Side-chain changes in a minibinder against a halobacterial polyketide cyclase

The chemical problem at this site is to cover a largely nonpolar surface while accommodating the charged groups beside it. The target, a polyketide cyclase from Halobacteria, presents loops rich in proline, alanine and other hydrophobic residues next to a helix bearing tryptophan, lysine, arginine and glutamate. A 63-residue minibinder meets this surface with two helices. All structures and binding changes described here are computational predictions, not experimental observations.

Target sequence: MREVTVSRTIDVSPATLQKRLDPATIIEAEGSFTVVDIDEDETTGATTVVASGPGMQLPLEFEEREDAIYYTQAGEQGPFSHMETWLEFESMAERMQGQDQQQGRQQDPQQQHSQTHLTLRSAVSLAAPLPFGDRIAAWKRKGELQRALETFAEELE

Starting binder sequence: DDDDDDDDERNDRLLRHLARIVRYIAQDSPDRIRDLARATVKKYGKSEKFRRRVREIISFVDN

Predicted starting complex, target first:
């Protein structure tokens, strides 16, 4: 199992950004799969997404959390034996407080509340014991998450 | 004989996983697919049949 983390400052508030990032927007911004079905369970509130790629489907389960969005591969149809991903939303104001603000500031305090430090974190294992499998899976996920961050900044700022 | 059956079953599972993954990885790097195939053959490929099946799976990278 390997974990990858990428982050970016996006010029929109955390609440707005989290509201705009629905499951289809997230998965399609990664650039590898297209969403072909979304099912919201009215009883549990869970969201199941089916994404389609070249020669495979990737069923996913999404959960909305306070200041986070979580999703994981459901079942064994996708390319992973295990995959979990977190989108974690933190305002720049909160982040600067956590860093002690000893480094000085060059940004307007109002702009800090209207900016998000978005962190994407994913833990992955490739299905079966292929040589270098987890390393390759981590490399692929990192590229997907970096593309997603760039897309979010371009389209949601 | 039973040992041969176990090796064939293991090889079949590996090849199924390779086939599923090839298209996913090739979206971003055909070179990584060739590296993965080469490493898989080096680690598991004792027979020409297995090596041929690996080559067949990755032939779609050139399409």
């Amino acid at each position: 199992m390997r974990e990858v983390t990428v982050s970016r400052t996006i010029d929109v508030s955390p609440a707005t950004l989290q509201k705009r990032l629905d499951p289809a927007t997230i998965i399609e911004a990664e650039g590898s799969f297209t969403v072909v079905d979304i099912d919201e369970d009215e009883t549990t509130g869970a969201t199941t997404v089916v994404a389609s790629g070249p020669g495979m489907q990737l069923p996913l389960e999404f959960e909305e959390r306070e200041d986070a969005i979580y999703y994981t591969q459901a079942g064994e149809q996708g390319p992973f034996s295990h995959m979990e991903t977190w989108l974690e939303f933190e305002s720049m104001a909160e982040r600067m407080q956590g860093q002690d603000q000893q480094q000085g500031r060059q940004q307007d305090p109002q702009q800090q509340h209207s900016q998000t430090h978005l962190t994407l974190r994913s833990a992955v294992s490739l299905a079966a014991p292929l040589p270098f499998g987890d390393r390759i899976a981590a490399w692929k996920r990192k590229g997907e998450l970096q593309r997603a961050l760039e897309t979010f900044a371009e389209e949601l700022e | 004989d039973d040992d041969d059956d176990d090796d064939d079953e293991r090889n079949d599972r590996l090849l199924r996983h390779l086939a599923r993954i090839v298209r996913y990885i090739a979206q971003d790097s055909p070179d990584r697919i060739r590296d993965l195939a080469r490493a898989t053959v080096k680690k598991y490929g004792k027979s020409e049949k297995f090596r041929r099946r690996v080559r067949e799976i990755i032939s779609f990278v050139d399409n």

Mutations always refer to the binder. Each variant is built from, and compared with, the incumbent, meaning the best design so far.

(1) Y24H is disfavored by the calculation. Y24, in helix 1, lies against target F33, P79, F80, K140 and E144, and hydrogen bonds to E144 and, through backbone, to K140. The variant cannot be placed reliably on the target. Histidine is shorter and more polar, and probably cannot combine tyrosine's packing with the reach of its hydroxyl.

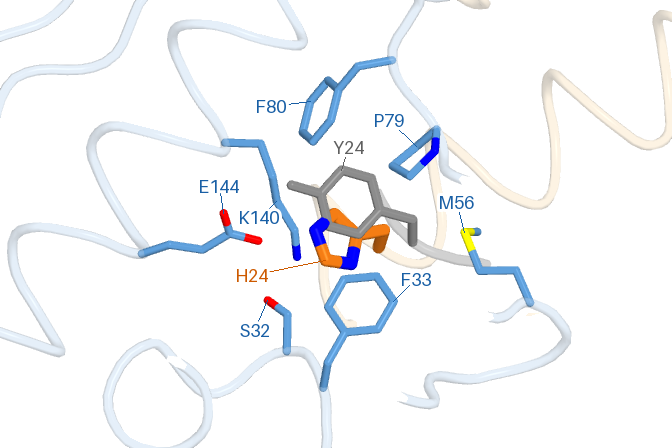
Y24H overlaid on the incumbent's pose near target F33, P79, F80, K140 and E144, with the old side chain gray, the new one orange and target residues blue. In every panel, a dashed line is a polar contact in that particular model; the description keeps to bonds found in a majority of the models.

(2) T40N is predicted to diminish binding greatly. T40, in helix 2, only grazes target L130 and P131, yet the variant has no dependable binding mode. Such slight contacts do not explain the loss, although asparagine may suit the helix or its nonpolar surroundings poorly.

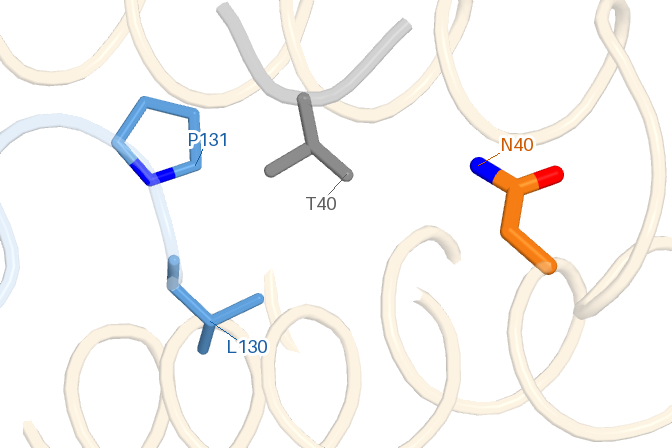
T40N overlaid on the incumbent's pose beside target L130 and P131.

(3) L18V is inferior by the score. L18, in helix 1, makes marginal contact with target L130. V18 instead meets target A128, as does binder I21, while H17 loses A128, Q27 loses a hydrogen bond to target S32, and A39 leaves target F132. The shorter, β-branched side chain may alter how the helices sit, at a cost beyond its own position.

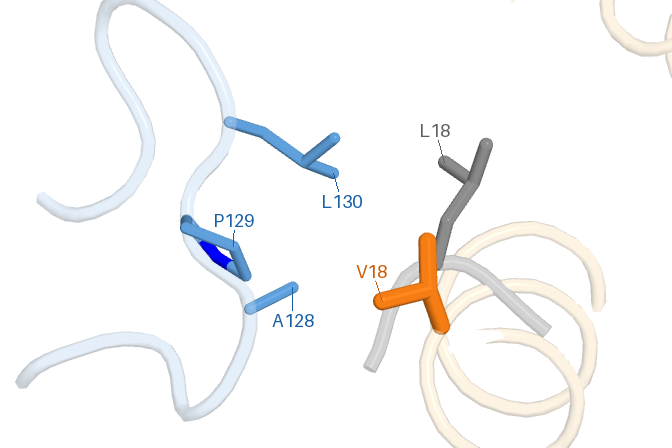
L18V beside target A128, P129 and L130.

(4) Together, I21L, Q27M, D28M and R32K are computed to be highly unfavorable. In the incumbent, I21 rests on target L126, Q27 hydrogen bonds to target S32 and K140, D28 forms salt bridges with target K140 and R147, and R32 lies on target W139. No reliable complex emerges. Two methionines remove the polar pairing at the end of helix 1, a plausible cause, but the four effects cannot be separated.

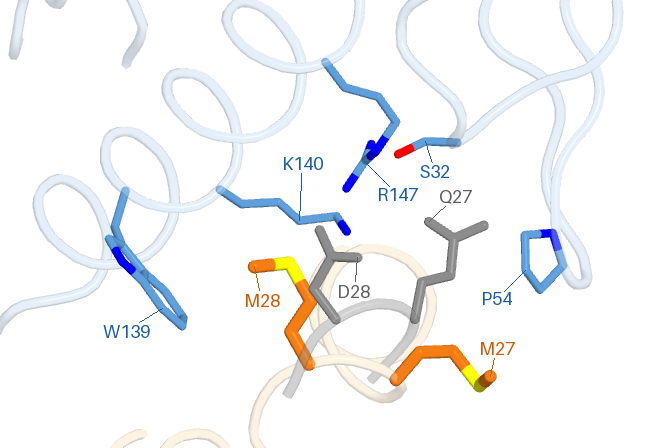
Q27M and D28M with target S32, P54, W139, K140 and R147.

(5) Y24A is strongly disfavored by the calculation. The variant's placement is again uncertain. A methyl group can neither cover target F33, P79 and F80 nor hydrogen bond to target E144. Alanine fares worse than histidine, suggesting that a smaller ring preserves part of what tyrosine provides.

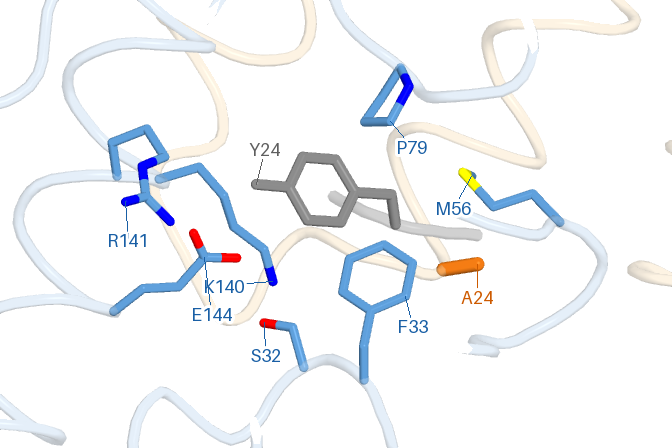
Y24A overlaid on the incumbent's pose near target F33, P79, K140 and E144.

(6) L36E is predicted to diminish binding. L36, in helix 2, nestles against target L130, P131 and I136. E36 keeps I136, reaches F132 and forms a salt bridge with target R135, but the binder shifts. Its A37 and T40 gain loop contacts, while H17 loses target A128 and Q27 loses its hydrogen bonds to target S32. The new ion pair apparently does not repay the displacement and the loss of leucine from a hydrophobic patch.

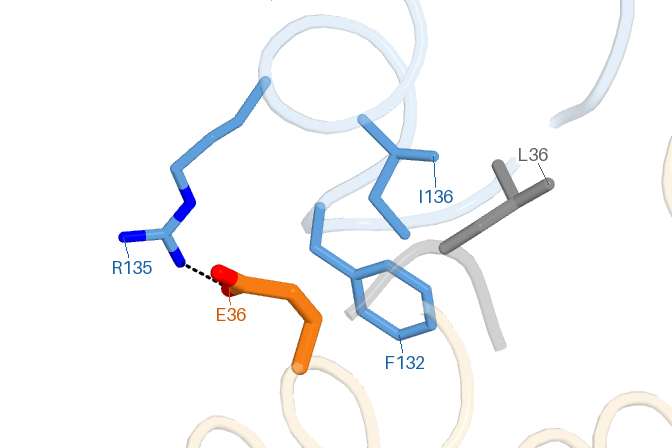
L36E near target F132, R135 and I136, with the old binder overlaid on the new pose.

(7) R32M is essentially neutral by the score and is not retained. Both side chains lie on target W139 from helix 2. This contact seems to need a long aliphatic segment more than a positive charge.

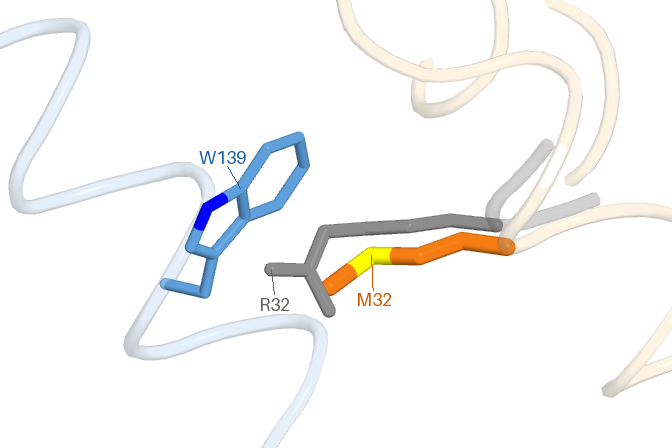
R32M beside target W139.

(8) The combination of Q27L, R32K, L36Y and Y44F is markedly inferior by the score. It yields no trustworthy pose. Leucine cannot make Q27's side-chain hydrogen bonds, and phenylalanine lacks the hydroxyl with which Y44, in helix 2, can bond to the backbone of target P129. Tyrosine at 36 may also crowd target L130, P131 and I136. No one mutation can be singled out.

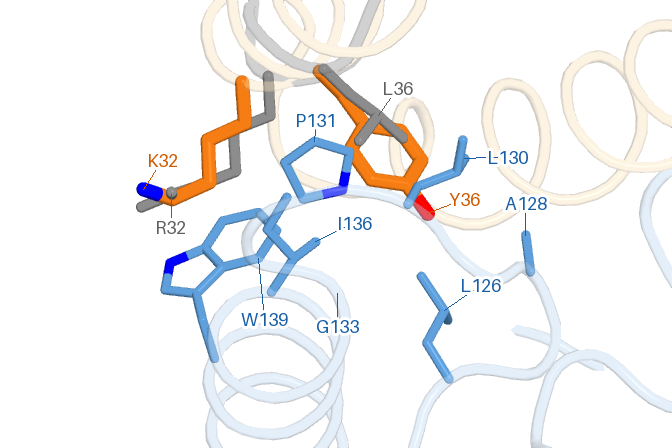
L36Y and R32K with target L130, P131, I136 and W139.

(9) D28Y is computed to be unfavorable. Tyrosine keeps contact with target W139 and K140 but gives up the salt bridges to K140 and R147. Binder L18 gains target L130, whereas L14 loses target P129 and Q27 loses its hydrogen bonds to target S32. Beside two target cations, a carboxylate appears more valuable than aromatic bulk.

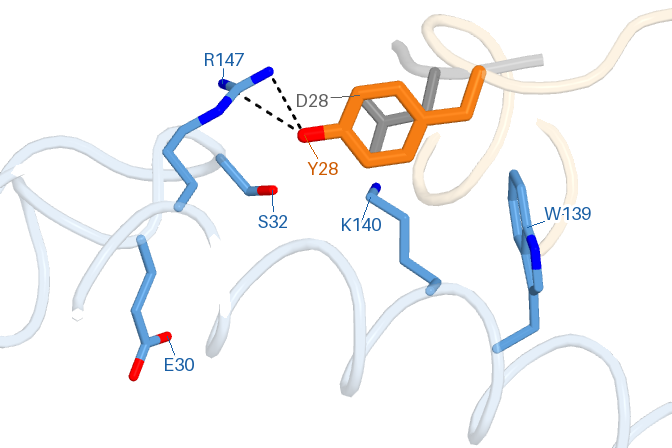
D28Y with target S32, W139, K140 and R147.

(10) The calculation heavily disfavors R20Y, I21L, Y24H and D28H in combination. The model finds no convincing placement. These helix 1 mutations replace R20, which bonds to the backbone of target E76 and G78, alter the side chain facing target L126, and remove D28's negative charge. They also include Y24H, unfavorable alone, so the result says little about the others individually.

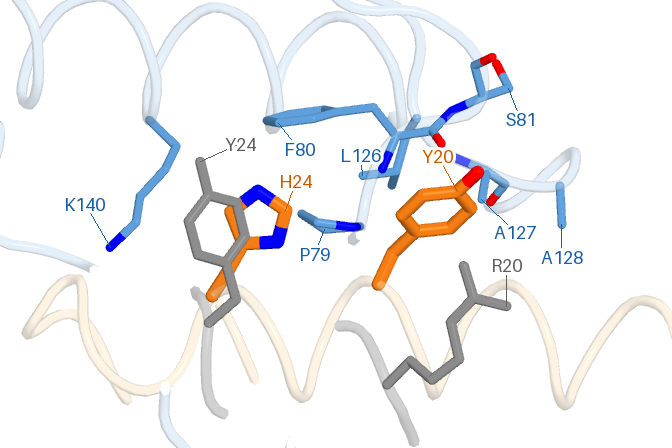
Y24H and R20Y overlaid on the incumbent's pose near target P79, F80, L126 and K140.

(11) Jointly, I21K, S29T, L36I and Y44F are predicted to diminish binding sharply. The bound arrangement is unresolved. Lysine introduces charge where I21 meets target L126, a likely penalty. However, the loop residue touching target W139 also changes, as do L36's shape and Y44's capacity for hydrogen bonding, so the cause remains open.

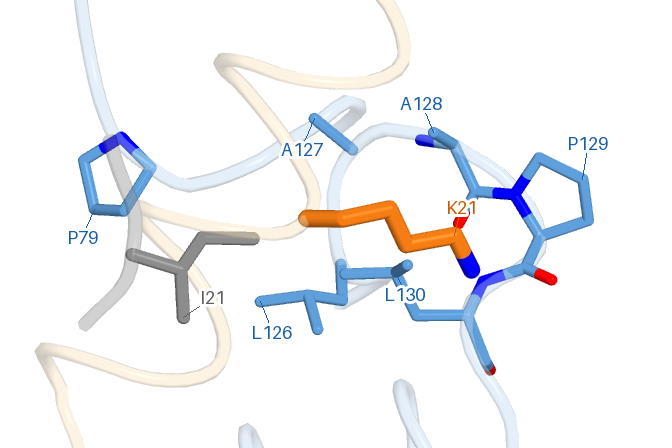
I21K overlaid on the incumbent's pose near target P79, L126, A128 and L130.

(12) D35F is favored by the calculation and becomes the incumbent. D35, in helix 2, has no persistent target contact, whereas F35 packs against target F132. Replacing a carboxylate with an aromatic ring probably extends the hydrophobic interface without sacrificing an existing interaction.

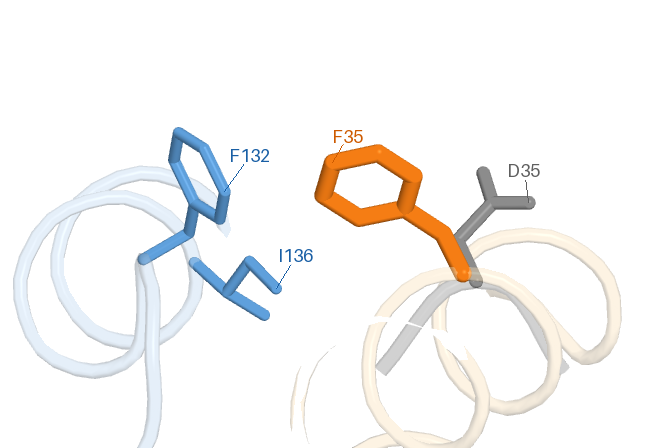
D35F with target F132 and I136.

(13) R20E, S29K, F35M and K43R together are far inferior by the score. M35 loses target F132 and R43 loses target P131, while K29 maintains the contact with target W139. R20 only brushes the target in this incumbent; E20 touches target M56, G78 and P79 but brings negative charge near target E76. Binder L14 and I21 gain target A128, while H17, D28 and A39 each lose a contact. Weaker coverage of the P131–F132 loop may contribute, though no mutation is isolated.

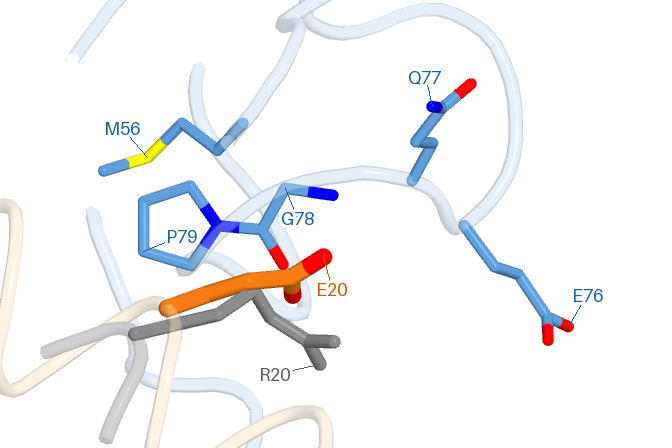
R20E with target M56, E76, Q77, G78 and P79.

(14) H17K is predicted to boost binding and is carried forward alongside D35F. In the incumbent, H17 of helix 1 touches target A128; K17 spans both A127 and A128. Binder R20 gains target Q77, I21 exchanges target P79 for L130, and D28 and A39 lose packing on target K140 and F132, respectively. Lysine's flexible methylene chain may fit the alanines better, although the mixed changes leave the reason uncertain.

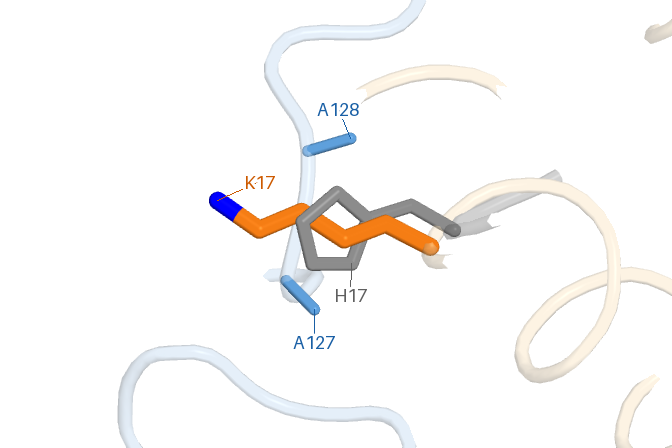
H17K beside target A127 and A128.

(15) K17H, I25L, Q27G and R32K together leave predicted binding about unchanged, and the incumbent stands. H17 keeps target A127 and A128, L25 keeps target I136 and K140, and K32 keeps target W139 but loses I136. G27 gives up all of glutamine's contacts. Elsewhere, R20 loses two hydrogen bonds to the target backbone and I21 loses target L130, while D28 and A39 regain their packing. Q27's hydrogen bonds thus appear dispensable here, though gains and losses may offset each other.

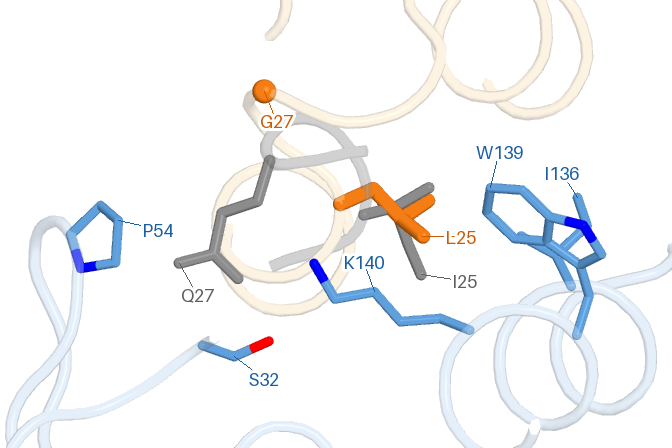
I25L and Q27G with target S32, P54, I136, W139 and K140.

(16) D6A, D8R, L14I and R20I, all in helix 1, are together superior by the score and are retained. Positions 6 and 8 make no steady target contact before or after. I14 settles on target L130, which L14 only skims. I20 gives up arginine's hydrogen bonds to the backbone of target E76, Q77 and G78, keeps M56 and adds P79. Binder K17 now bonds to the E76 backbone, Y24 gains M56, and R23 leaves target P54. Better nonpolar packing may account for the gain, as may a less acidic N-terminus; the credit belongs to the set.

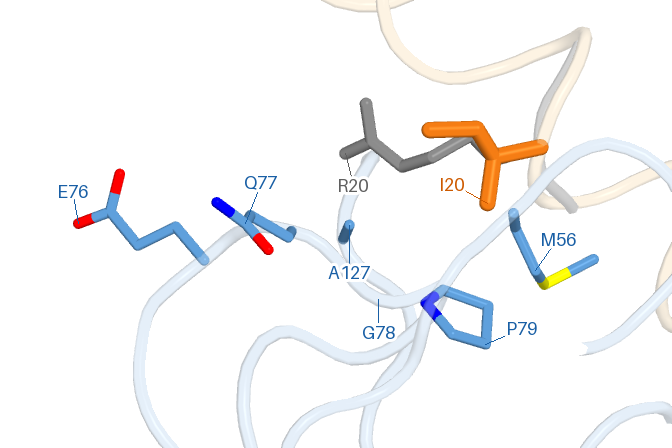
R20I with target M56, E76, Q77, G78 and P79.

The best design overall carries D6A, D8R, L14I, H17K, R20I and D35F. It is computed to be far superior to the starting binder, and its interface is modelled with confidence.

Final binder sequence: DDDDDADRERNDRILRKLAIIVRYIAQDSPDRIRFLARATVKKYGKSEKFRRRVREIISFVDN

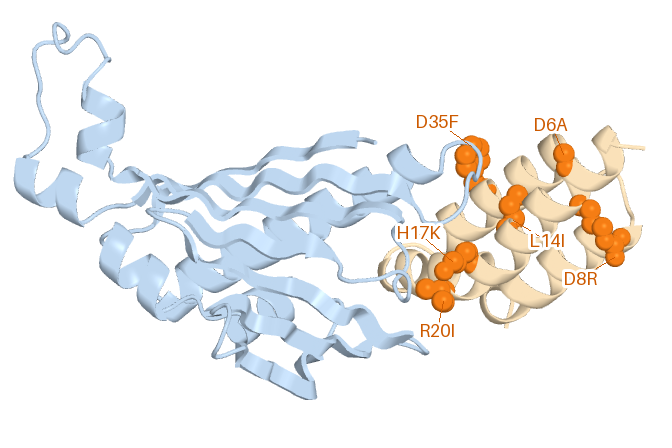
The final complex, with the target pale blue, the binder pale orange and side chains that differ from the start shown as orange spheres.

Against this target, the predictions favor a hydrophobic binder face with a few well-placed polar groups. Tyrosine at 24 packs among target F33, M56, P79 and F80 while hydrogen bonding to E144, and aspartate at 28 pairs with target K140 and R147. Aliphatic residues at 14, 18, 21, 25 and 36 cover target L126, L130 and I136, and phenylalanine at 35 meets target F132. Lysine at 17 is favored over target A127 and A128, as is isoleucine at 20 against target M56 and P79, the latter only as part of a set. Position 32 accepts arginine or methionine on target W139, and position 27 appears adaptable. The predictions argue against a smaller side chain at 24, tyrosine in place of the acid at 28, glutamate at 36 even with a new salt bridge, and valine at 18 or asparagine at 40, where sparse target contact does not mean freedom to mutate.